An exposed β-strand poses a particular chemical problem: its backbone offers hydrogen bonds only to a partner in the right register, and that partner must also accommodate the surrounding side chains. Here such a strand lies beside a helix in a bacterial metal-sulfur cluster assembly factor, and the binder is a 125-residue nanobody. All structures and binding outcomes below are computational estimates, and none has been measured.

Target sequence: MPAESGAPPDAVWDALQRVTDPELPVSIVDLGMVYAVAVYEGGRVAIDLTFTSIGCPGMEMILEDVRAAIEAVPGVTDVAIEIVWSPPWTKARLTTRGRRLLQASGLSL

Starting nanobody: EVQLVESGGGLVEAGGSLRLSCVASGLTFGRHAMAWFRQVPGQEREFVSHINAAGNIMYYADSVKGRFTISRDNAKNAMYLQMNELKPDDTAVYYCAALGEDRKYSTEEEDYDFWGQGTQVTVSS

The predicted pose of the binder on its target:
């Protein structure tokens, strides 16, 4: 039964894990692009998102995909996305899974 | 032995700010989601805010959204609550609490395994 008190934070995070970079075969979560997620009672969600230096970012496509994924989570009423550049993204932000997937696709890390 | 110690409470005028700290020992801090609750005498504890173990997913009760910010520094075994635009209705004892490692999220006080002793916040008009 969906809760009337808003979206569960884990469901929001899981939705983000399904969004991939159009240039890289890896989720934005595994790329370390999601700096913060704030979920508010009542269903507002705020996301701090950054972009990698590994490839050419499809910024508009990623933003559209993030918005669509979060809006589809039951309980979400509003989505705000802020692009943040500080601290700068580095390879240290890759998850173990993200690093493995990038290496399997031929990228030197 | 697990210990959670709050600090930073005090008396502040309405509209003012306080920053609460919770320092943890006796557990692997970075494996535990954390929360702030508050309690007015004679009432049940009220959920205020939650932060996941990694520190990048936050949840806020409606009564404090836009005014309070939860954060953590896992290297210092510390969690914080920045409280801005304080109102007399924010007057309460504030408690930090930790979930067990098996649980990622809850707003229910009975799900929290470890608790601090509390710090008093008093907001005067």
């Amino acid at each position: 039964m969906p809760a009337e008190s808003g979206a569960p934070p884990d469901a929001v995070w899981d939705a983000l894990q399904r969004v991939t970079d159009p240039e890289l075969p890896v989720s934005i979560v595994d790329l370390g692009m999601v700096y913060a997620v704030a979920v508010y009672e009542g269903g507002r969600v705020a996301i701090d998102l950054t972009f990698t230096s590994i490839g050419c970012p499809g910024m508009e496509m990623i933003l559209e995909d993030v918005r669509a994924a979060i809006e589809a989570v039951p309980g979400v009423t509003d989505v705000a996305i802020e692009i943040v550049w500080s601290p700068p993204w580095t390879k240290a932000r890759l998850t173990t899974r993200g690093r493995r997937l990038l290496q399997a696709s031929g990228l030197s890390l | 032995e697990v210990q959670l110690v709050e600090s930073g409470g005090g008396l502040v005028e309405a509209g003012g700010s306080l920053r609460l700290s919770c320092v943890a020992s006796g557990l692997t801090f970075g494996r535990h989601a954390m929360a702030w609750f508050r309690q007015v005498p004679g009432q049940e504890r009220e959920f205020v805010s939650h932060i996941n173990a990694a520190g990048n997913i936050m949840y806020y009760a409606d009564s404090v959204k836009g005014r309070f910010t939860i954060s953590r520094d896992n290297a210092k075994n510390a969690m914080y609550l920045q409280m801005n635009e304080l109102k007399p209705d924010d007057t309460a004892v504030y408690y930090c609490a930790a979930l067990g490692e098996d649980r990622k999220y809850s707003t229910e006080e009975e799900d929290y395994d470890f608790w601090g002793q509390g710090t008093q916040v008093t907001v005067s008009s």

Numbering is sequential along each chain, without an antibody scheme. The site comprises the target's helix residues Pro9, Asp10 and Trp13, its strand from Tyr35 to Tyr40, and loop residues including Glu41. The binder's Asn56, Met58 and Tyr60 make backbone hydrogen bonds along that strand and to Glu41. Each mutant is compared with the baseline, the best design so far.

## Y59E

The binder's Tyr59, in CDR2, rests against the target's Pro9, Val39, Tyr40 and Glu41. With glutamate there, predicted affinity falls sharply. No reliable pose emerges, perhaps because a charge is poorly suited to the nonpolar Pro9 and Val39, especially with the acidic Glu41 nearby.

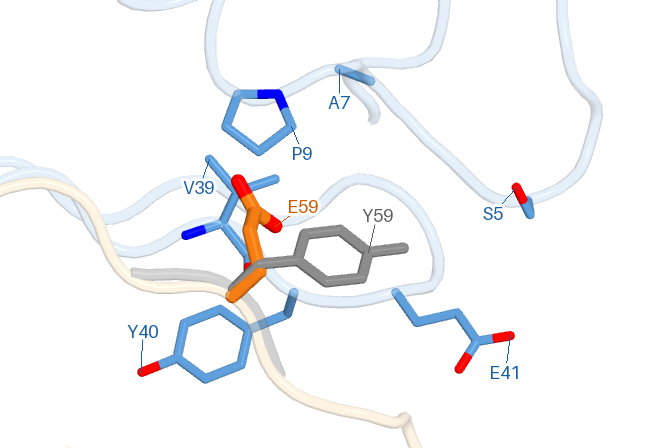
Y59E laid onto the baseline pose near target Pro9, Val39, Tyr40 and Glu41, with the old side chain gray, the new one orange and target residues blue. Throughout, dashed lines are the polar contacts of just the one model drawn; some don't hold up in repeat predictions, and the text doesn't count them.

## N56G

Asn56 of CDR2 hydrogen-bonds to the target's Val37, backbone to backbone. The glycine mutant ranks far lower, and its placement is uncertain. Glycine could make the same bond, so the asparagine side chain may help hold the loop in shape.

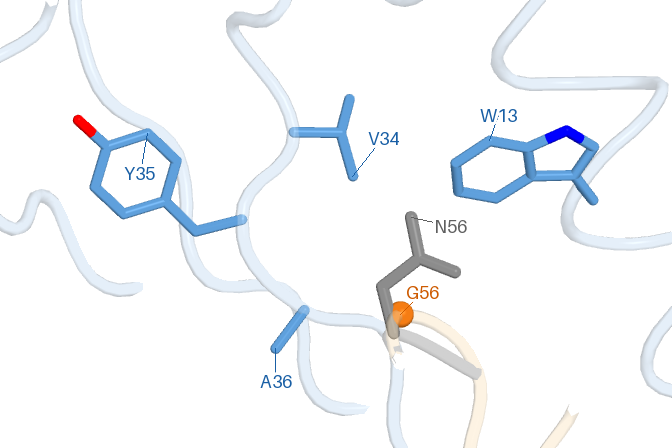
N56G beside target Trp13, Val34, Tyr35 and Ala36.

## Y59I

This replacement puts a branched aliphatic group in place of the ring that touches the target's Pro9, Val39, Tyr40 and Glu41. The mutant is predicted to bind more tightly and becomes the baseline.

Ile59 touches only Pro9, but the binder's Met58 and Tyr60 now pack against target Ala38. Binder Asp62 trades its hydrogen bond with Glu41 for one to the backbone of Gly42. A smaller, still hydrophobic residue may let the neighboring segment settle differently on the strand.

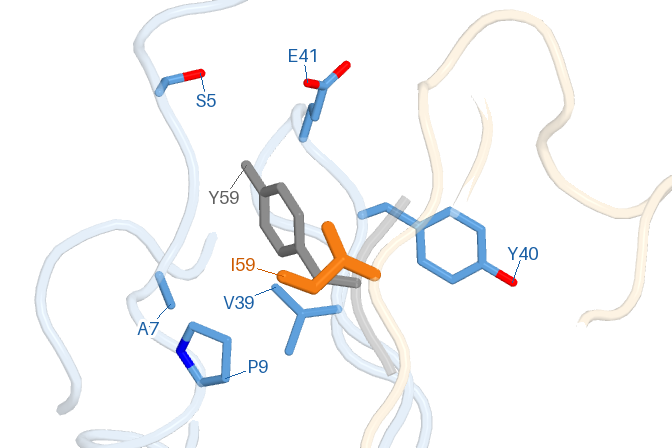
Y59I with target Pro9, Val39, Tyr40 and Glu41.

## N56L, M58F and T107I

In the binder, Asn56 pairs with the backbone of target Val37, while Met58 pairs with Val37 and Val39 and touches Ala38. Thr107 in CDR3 only grazes Glu41. Together, the three replacements are expected to hurt badly. No dependable pose results. New hydrophobic bulk may disturb the strand pairing, but no single replacement can be blamed.

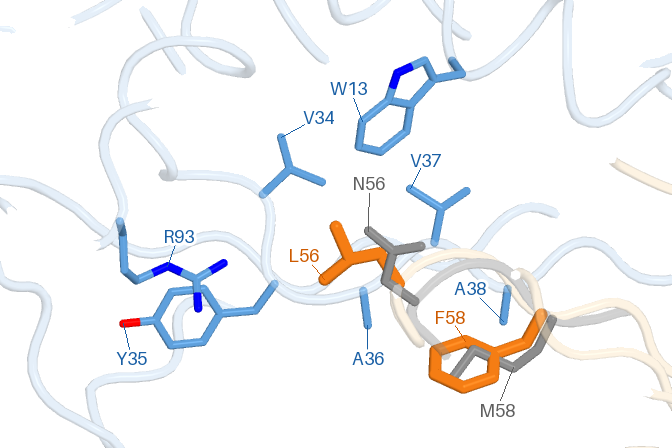
N56L and M58F near target Trp13 and the stretch from Val34 to Ala38.

## Y105F

Tyr105 in CDR3 lies against the target's Pro9, and phenylalanine removes only its hydroxyl. This mutant is far inferior by the score and cannot be placed with confidence. The contacts do not explain why, since the hydroxyl has no identified partner on the target.

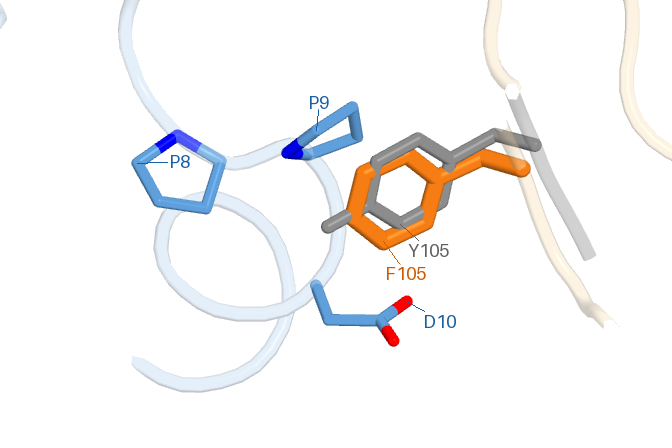
Y105F beside target Pro8, Pro9 and Asp10.

## I57L

In the current baseline, Ile57 of CDR2 touches just the target's Trp13. Leucine, its isomer, leaves the ranking about level, so the baseline keeps isoleucine. Leu57 reaches Pro9 as well as Trp13, but the added contact brings no clear predicted benefit here.

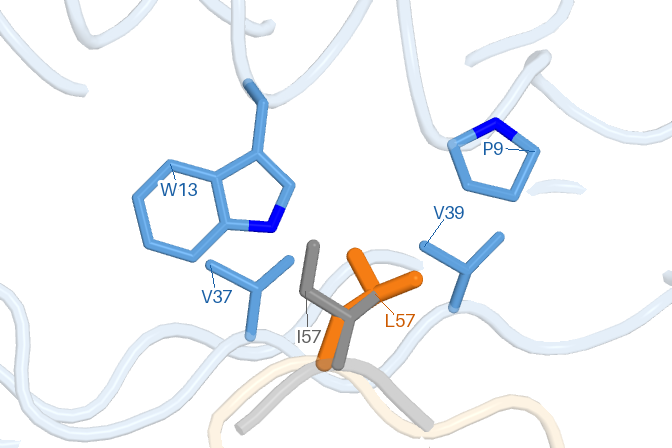
I57L among target Pro9, Trp13, Val37 and Val39.

## A53S, I59Y and Y105F

The binder's Ala53, in CDR2, has no consistent target contact, while Ile59 and Tyr105 both touch the target's Pro9. With all three replaced, predicted affinity rises, and this mutant becomes the baseline.

Ser53 still makes no lasting contact, and Phe105 stays on Pro9. The restored Tyr59 covers Pro9, Val39 and Glu41. Binder Asp62 regains its backbone hydrogen bond to Glu41, while Met58 loses its packing on Ala38. The gain belongs to the combination: Y105F alone ranked far lower, and isoleucine previously outranked tyrosine at 59. These effects appear to depend on the surrounding sequence.

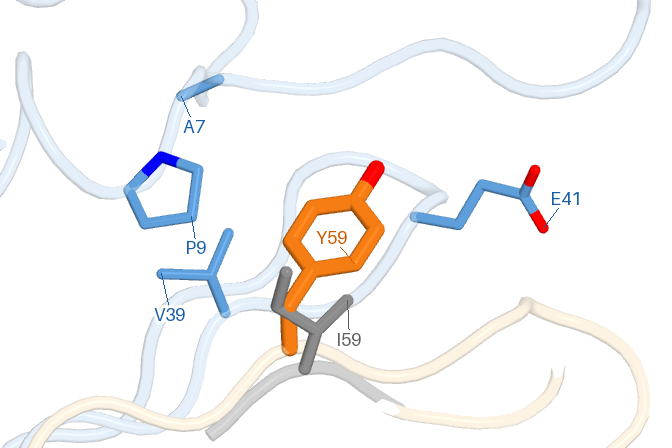
I59Y with target Ala7, Pro9, Val39 and Glu41.

## N56S, I57L and F105A

The binder's Asn56 bonds to the backbone of target Val37, Ile57 touches Trp13, and Phe105 touches Pro9. The triple mutant is predicted to bind much more weakly, and no trustworthy pose is found. Losing the asparagine or the ring at 105 is a plausible cause, since I57L alone was neutral earlier, but the effects cannot be separated.

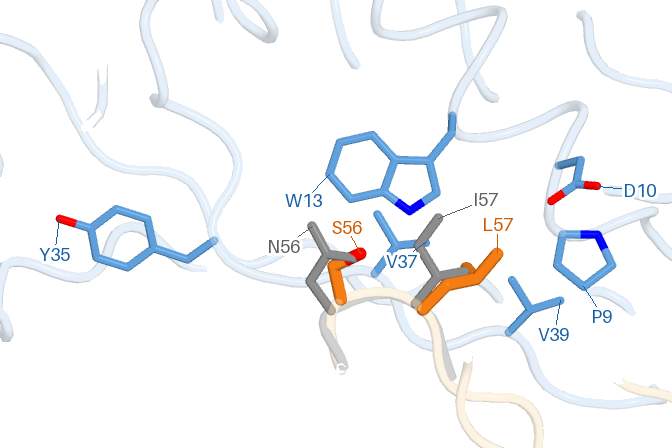
N56S and I57L near target Pro9, Trp13, Tyr35 and Val37.

## F105L

Leucine replaces the binder's Phe105 ring, which sits on the target's Pro9. The mutant ranks far below the baseline, with no convincing pose. Proline often stacks well on a flat aromatic face, which leucine cannot supply, so hydrophobicity alone may be insufficient.

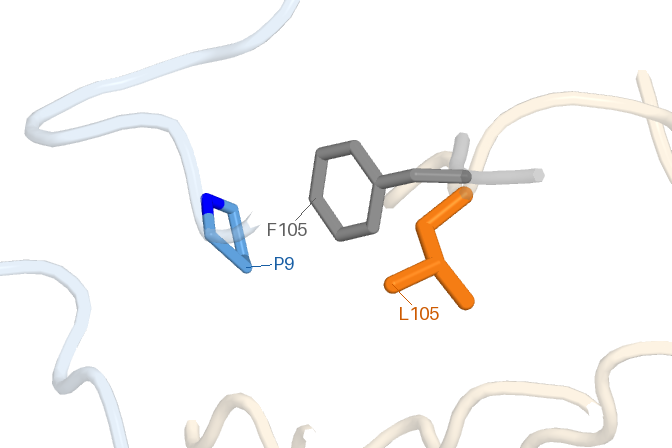
F105L next to target Pro9.

## N56D

Aspartate closely matches the shape of binder Asn56, the backbone partner of target Val37, but carries a negative charge. Predicted affinity falls. The backbone bond survives, which points toward the side chain: the charge, or the loss of the amide's hydrogen-bond donor, may be unfavorable here.

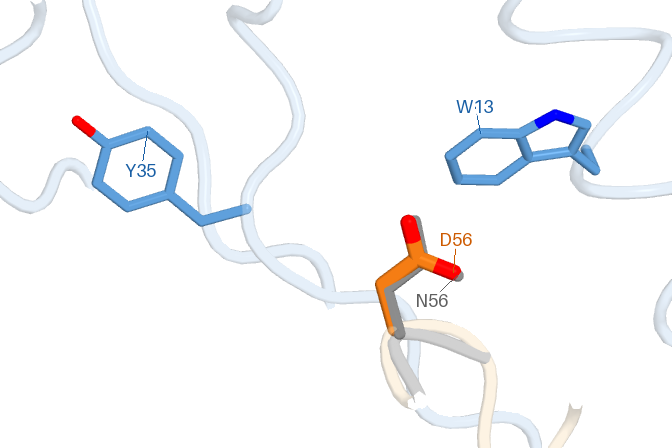
N56D beside target Trp13 and Tyr35.

## Y59R

The binder's Tyr59 now touches the target's Pro9, Val39 and Glu41. Arginine in its place is expected to hurt greatly, and the pose becomes unreliable. Although arginine could in principle pair with Glu41, both charges have now fared poorly here, suggesting that nonpolar cover for Pro9 matters more.

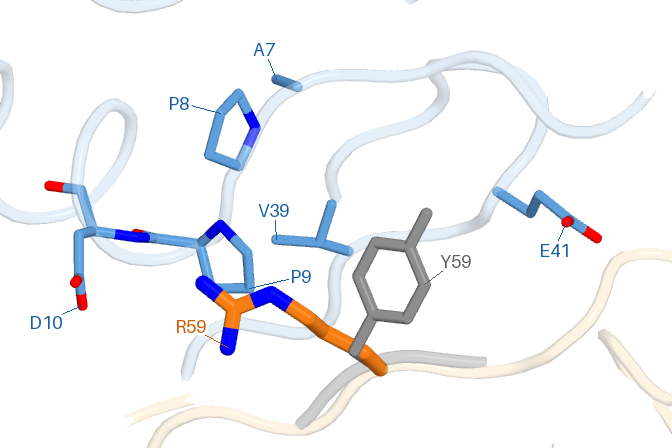
Y59R laid onto the baseline pose near target Pro9, Asp10, Val39 and Glu41.

## I57L with Ser53, Tyr59 and Phe105

Binder Ile57, still touching only the target's Trp13, again becomes leucine. This time the mutant is superior by the score and is carried forward as the baseline.

Leu57 spans Pro9, Trp13 and Val37, bridging helix and strand, and binder Asn56 now packs on Trp13 too. Branching farther from the backbone may let leucine fill this hydrophobic patch better. The earlier, neutral I57L did not gain the Val37 contact, so the fit probably depends on the other replacements.

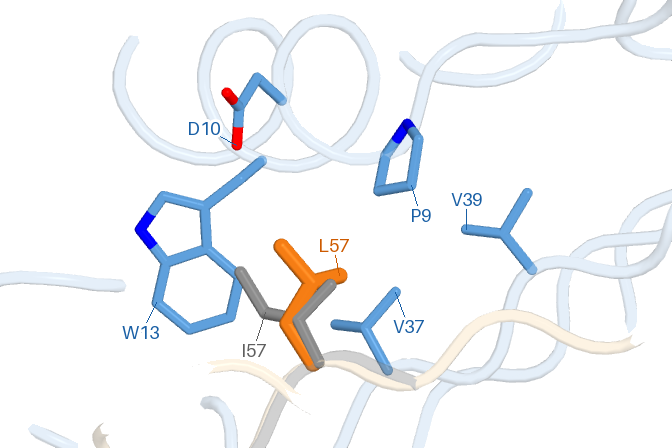
I57L with target Pro9, Trp13, Val37 and Val39.

## N56Y

Binder Asn56 now touches the target's Trp13 as well as bonding to Val37. With tyrosine there, the design is predicted to bind far more weakly. Tyr56 keeps both interactions, but binder Leu57 loses Trp13 and framework Lys65 loses target Tyr40. The large ring may shift the binder enough to loosen packing elsewhere.

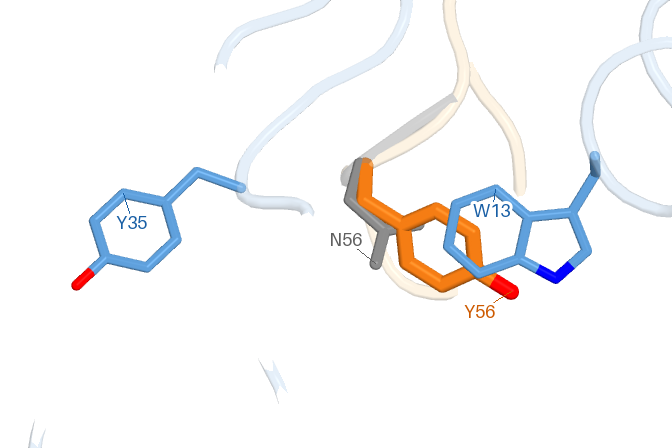
N56Y beside target Trp13 and Tyr35.

## K104N

Lys104 in CDR3 makes only glancing contact with the target's Asp10. The asparagine mutant ranks much lower. It adopts a different pose, in which Asn104 hydrogen-bonds to the backbone of target Val34 and Tyr35. Lysine's attraction to Asp10 may help orient the binder, though so slight a contact leaves this uncertain.

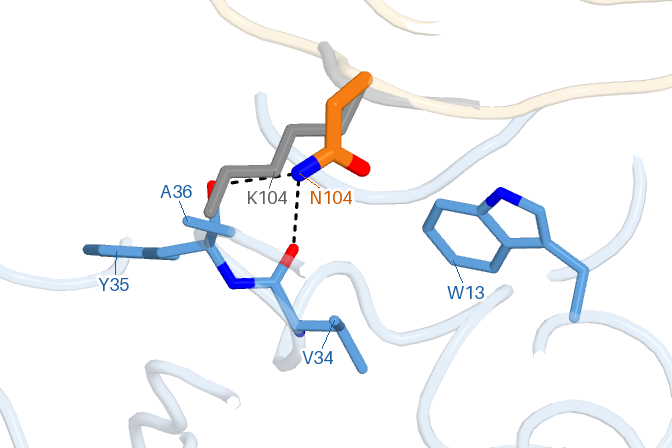
K104N near target Trp13, Val34, Tyr35 and Ala36, with the old binder laid onto the new pose.

## F105L with Leu57

Binder Phe105 still rests on the target's Pro9, and is now exchanged for leucine in the baseline carrying Leu57. Predicted affinity again drops steeply, without a credible pose. The extra packing at 57 apparently cannot make up for the missing ring.

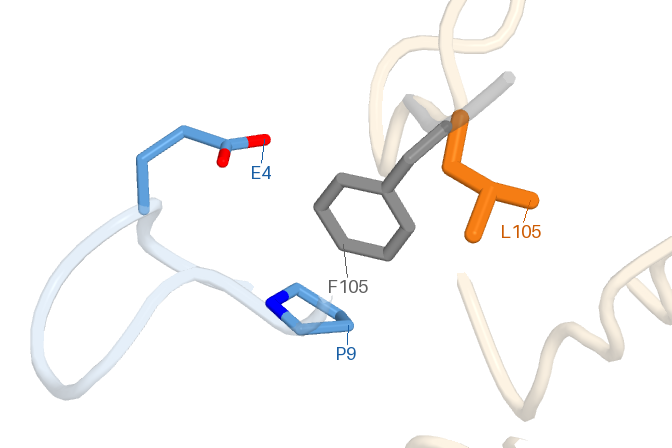
F105L laid onto the baseline pose near target Glu4 and Pro9.

## N56F

Phenylalanine replaces binder Asn56, which touches the target's Trp13 and pairs with Val37. The mutant is far inferior by the score, and its pose is unresolved. As with tyrosine, a ring may be too bulky, though the glycine and aspartate results suggest that size is only part of the requirement.

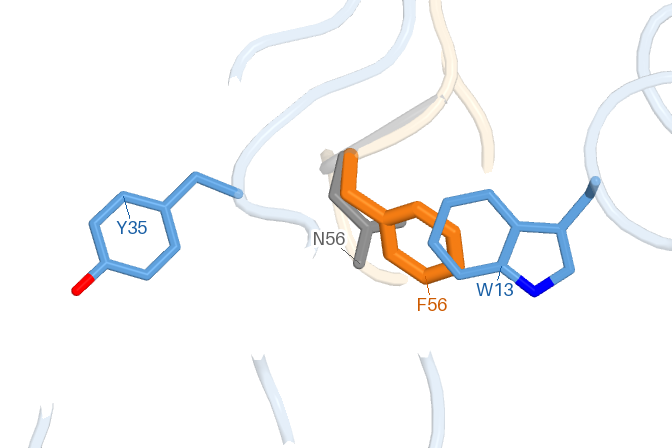
N56F laid onto the baseline pose beside target Trp13 and Tyr35.

## The resulting design

The best design carries A53S, I57L and Y105F, with position 59 back at tyrosine. It ranks far above the starting nanobody, and its interface is predicted with confidence.

Final nanobody: EVQLVESGGGLVEAGGSLRLSCVASGLTFGRHAMAWFRQVPGQEREFVSHINSAGNLMYYADSVKGRFTISRDNAKNAMYLQMNELKPDDTAVYYCAALGEDRKFSTEEEDYDFWGQGTQVTVSS

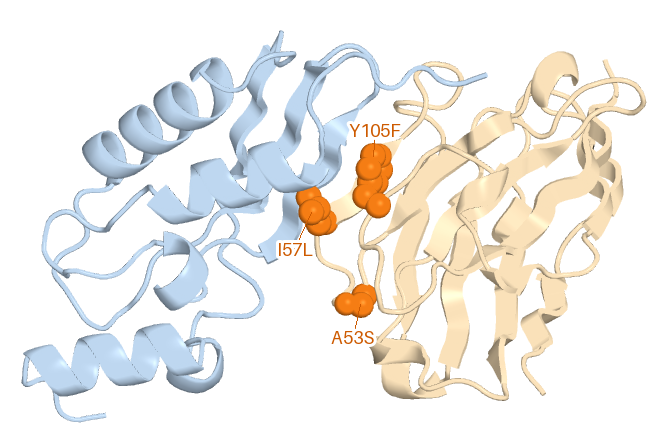
The whole final complex, with the target pale blue, the binder pale orange and side chains that differ from the start as orange spheres.

## What this target wants

The predictions favor a binder whose Asn56, Met58 and Tyr60 pair their backbones with the target's Val37, Val39 and Glu41. Framework residues extend the interface, with Tyr60 on Ala38 and Tyr40, Asp62 on Glu41, and Lys65 on Tyr40. At binder position 56, the small neutral amide of asparagine outranks every alternative tried.

Around the target's Pro9 and Trp13, the predictions favor hydrophobic packing: leucine at binder position 57, an uncharged residue such as tyrosine or isoleucine at 59, and an aromatic ring at 105. The best choices depend on one another, and Phe105 is supported only alongside Ser53 and Tyr59. The predictions argue against charge at 59, against glycine, aspartate or rings at 56, against leucine at 105, and against trading Lys104 for asparagine, however peripheral that lysine looks.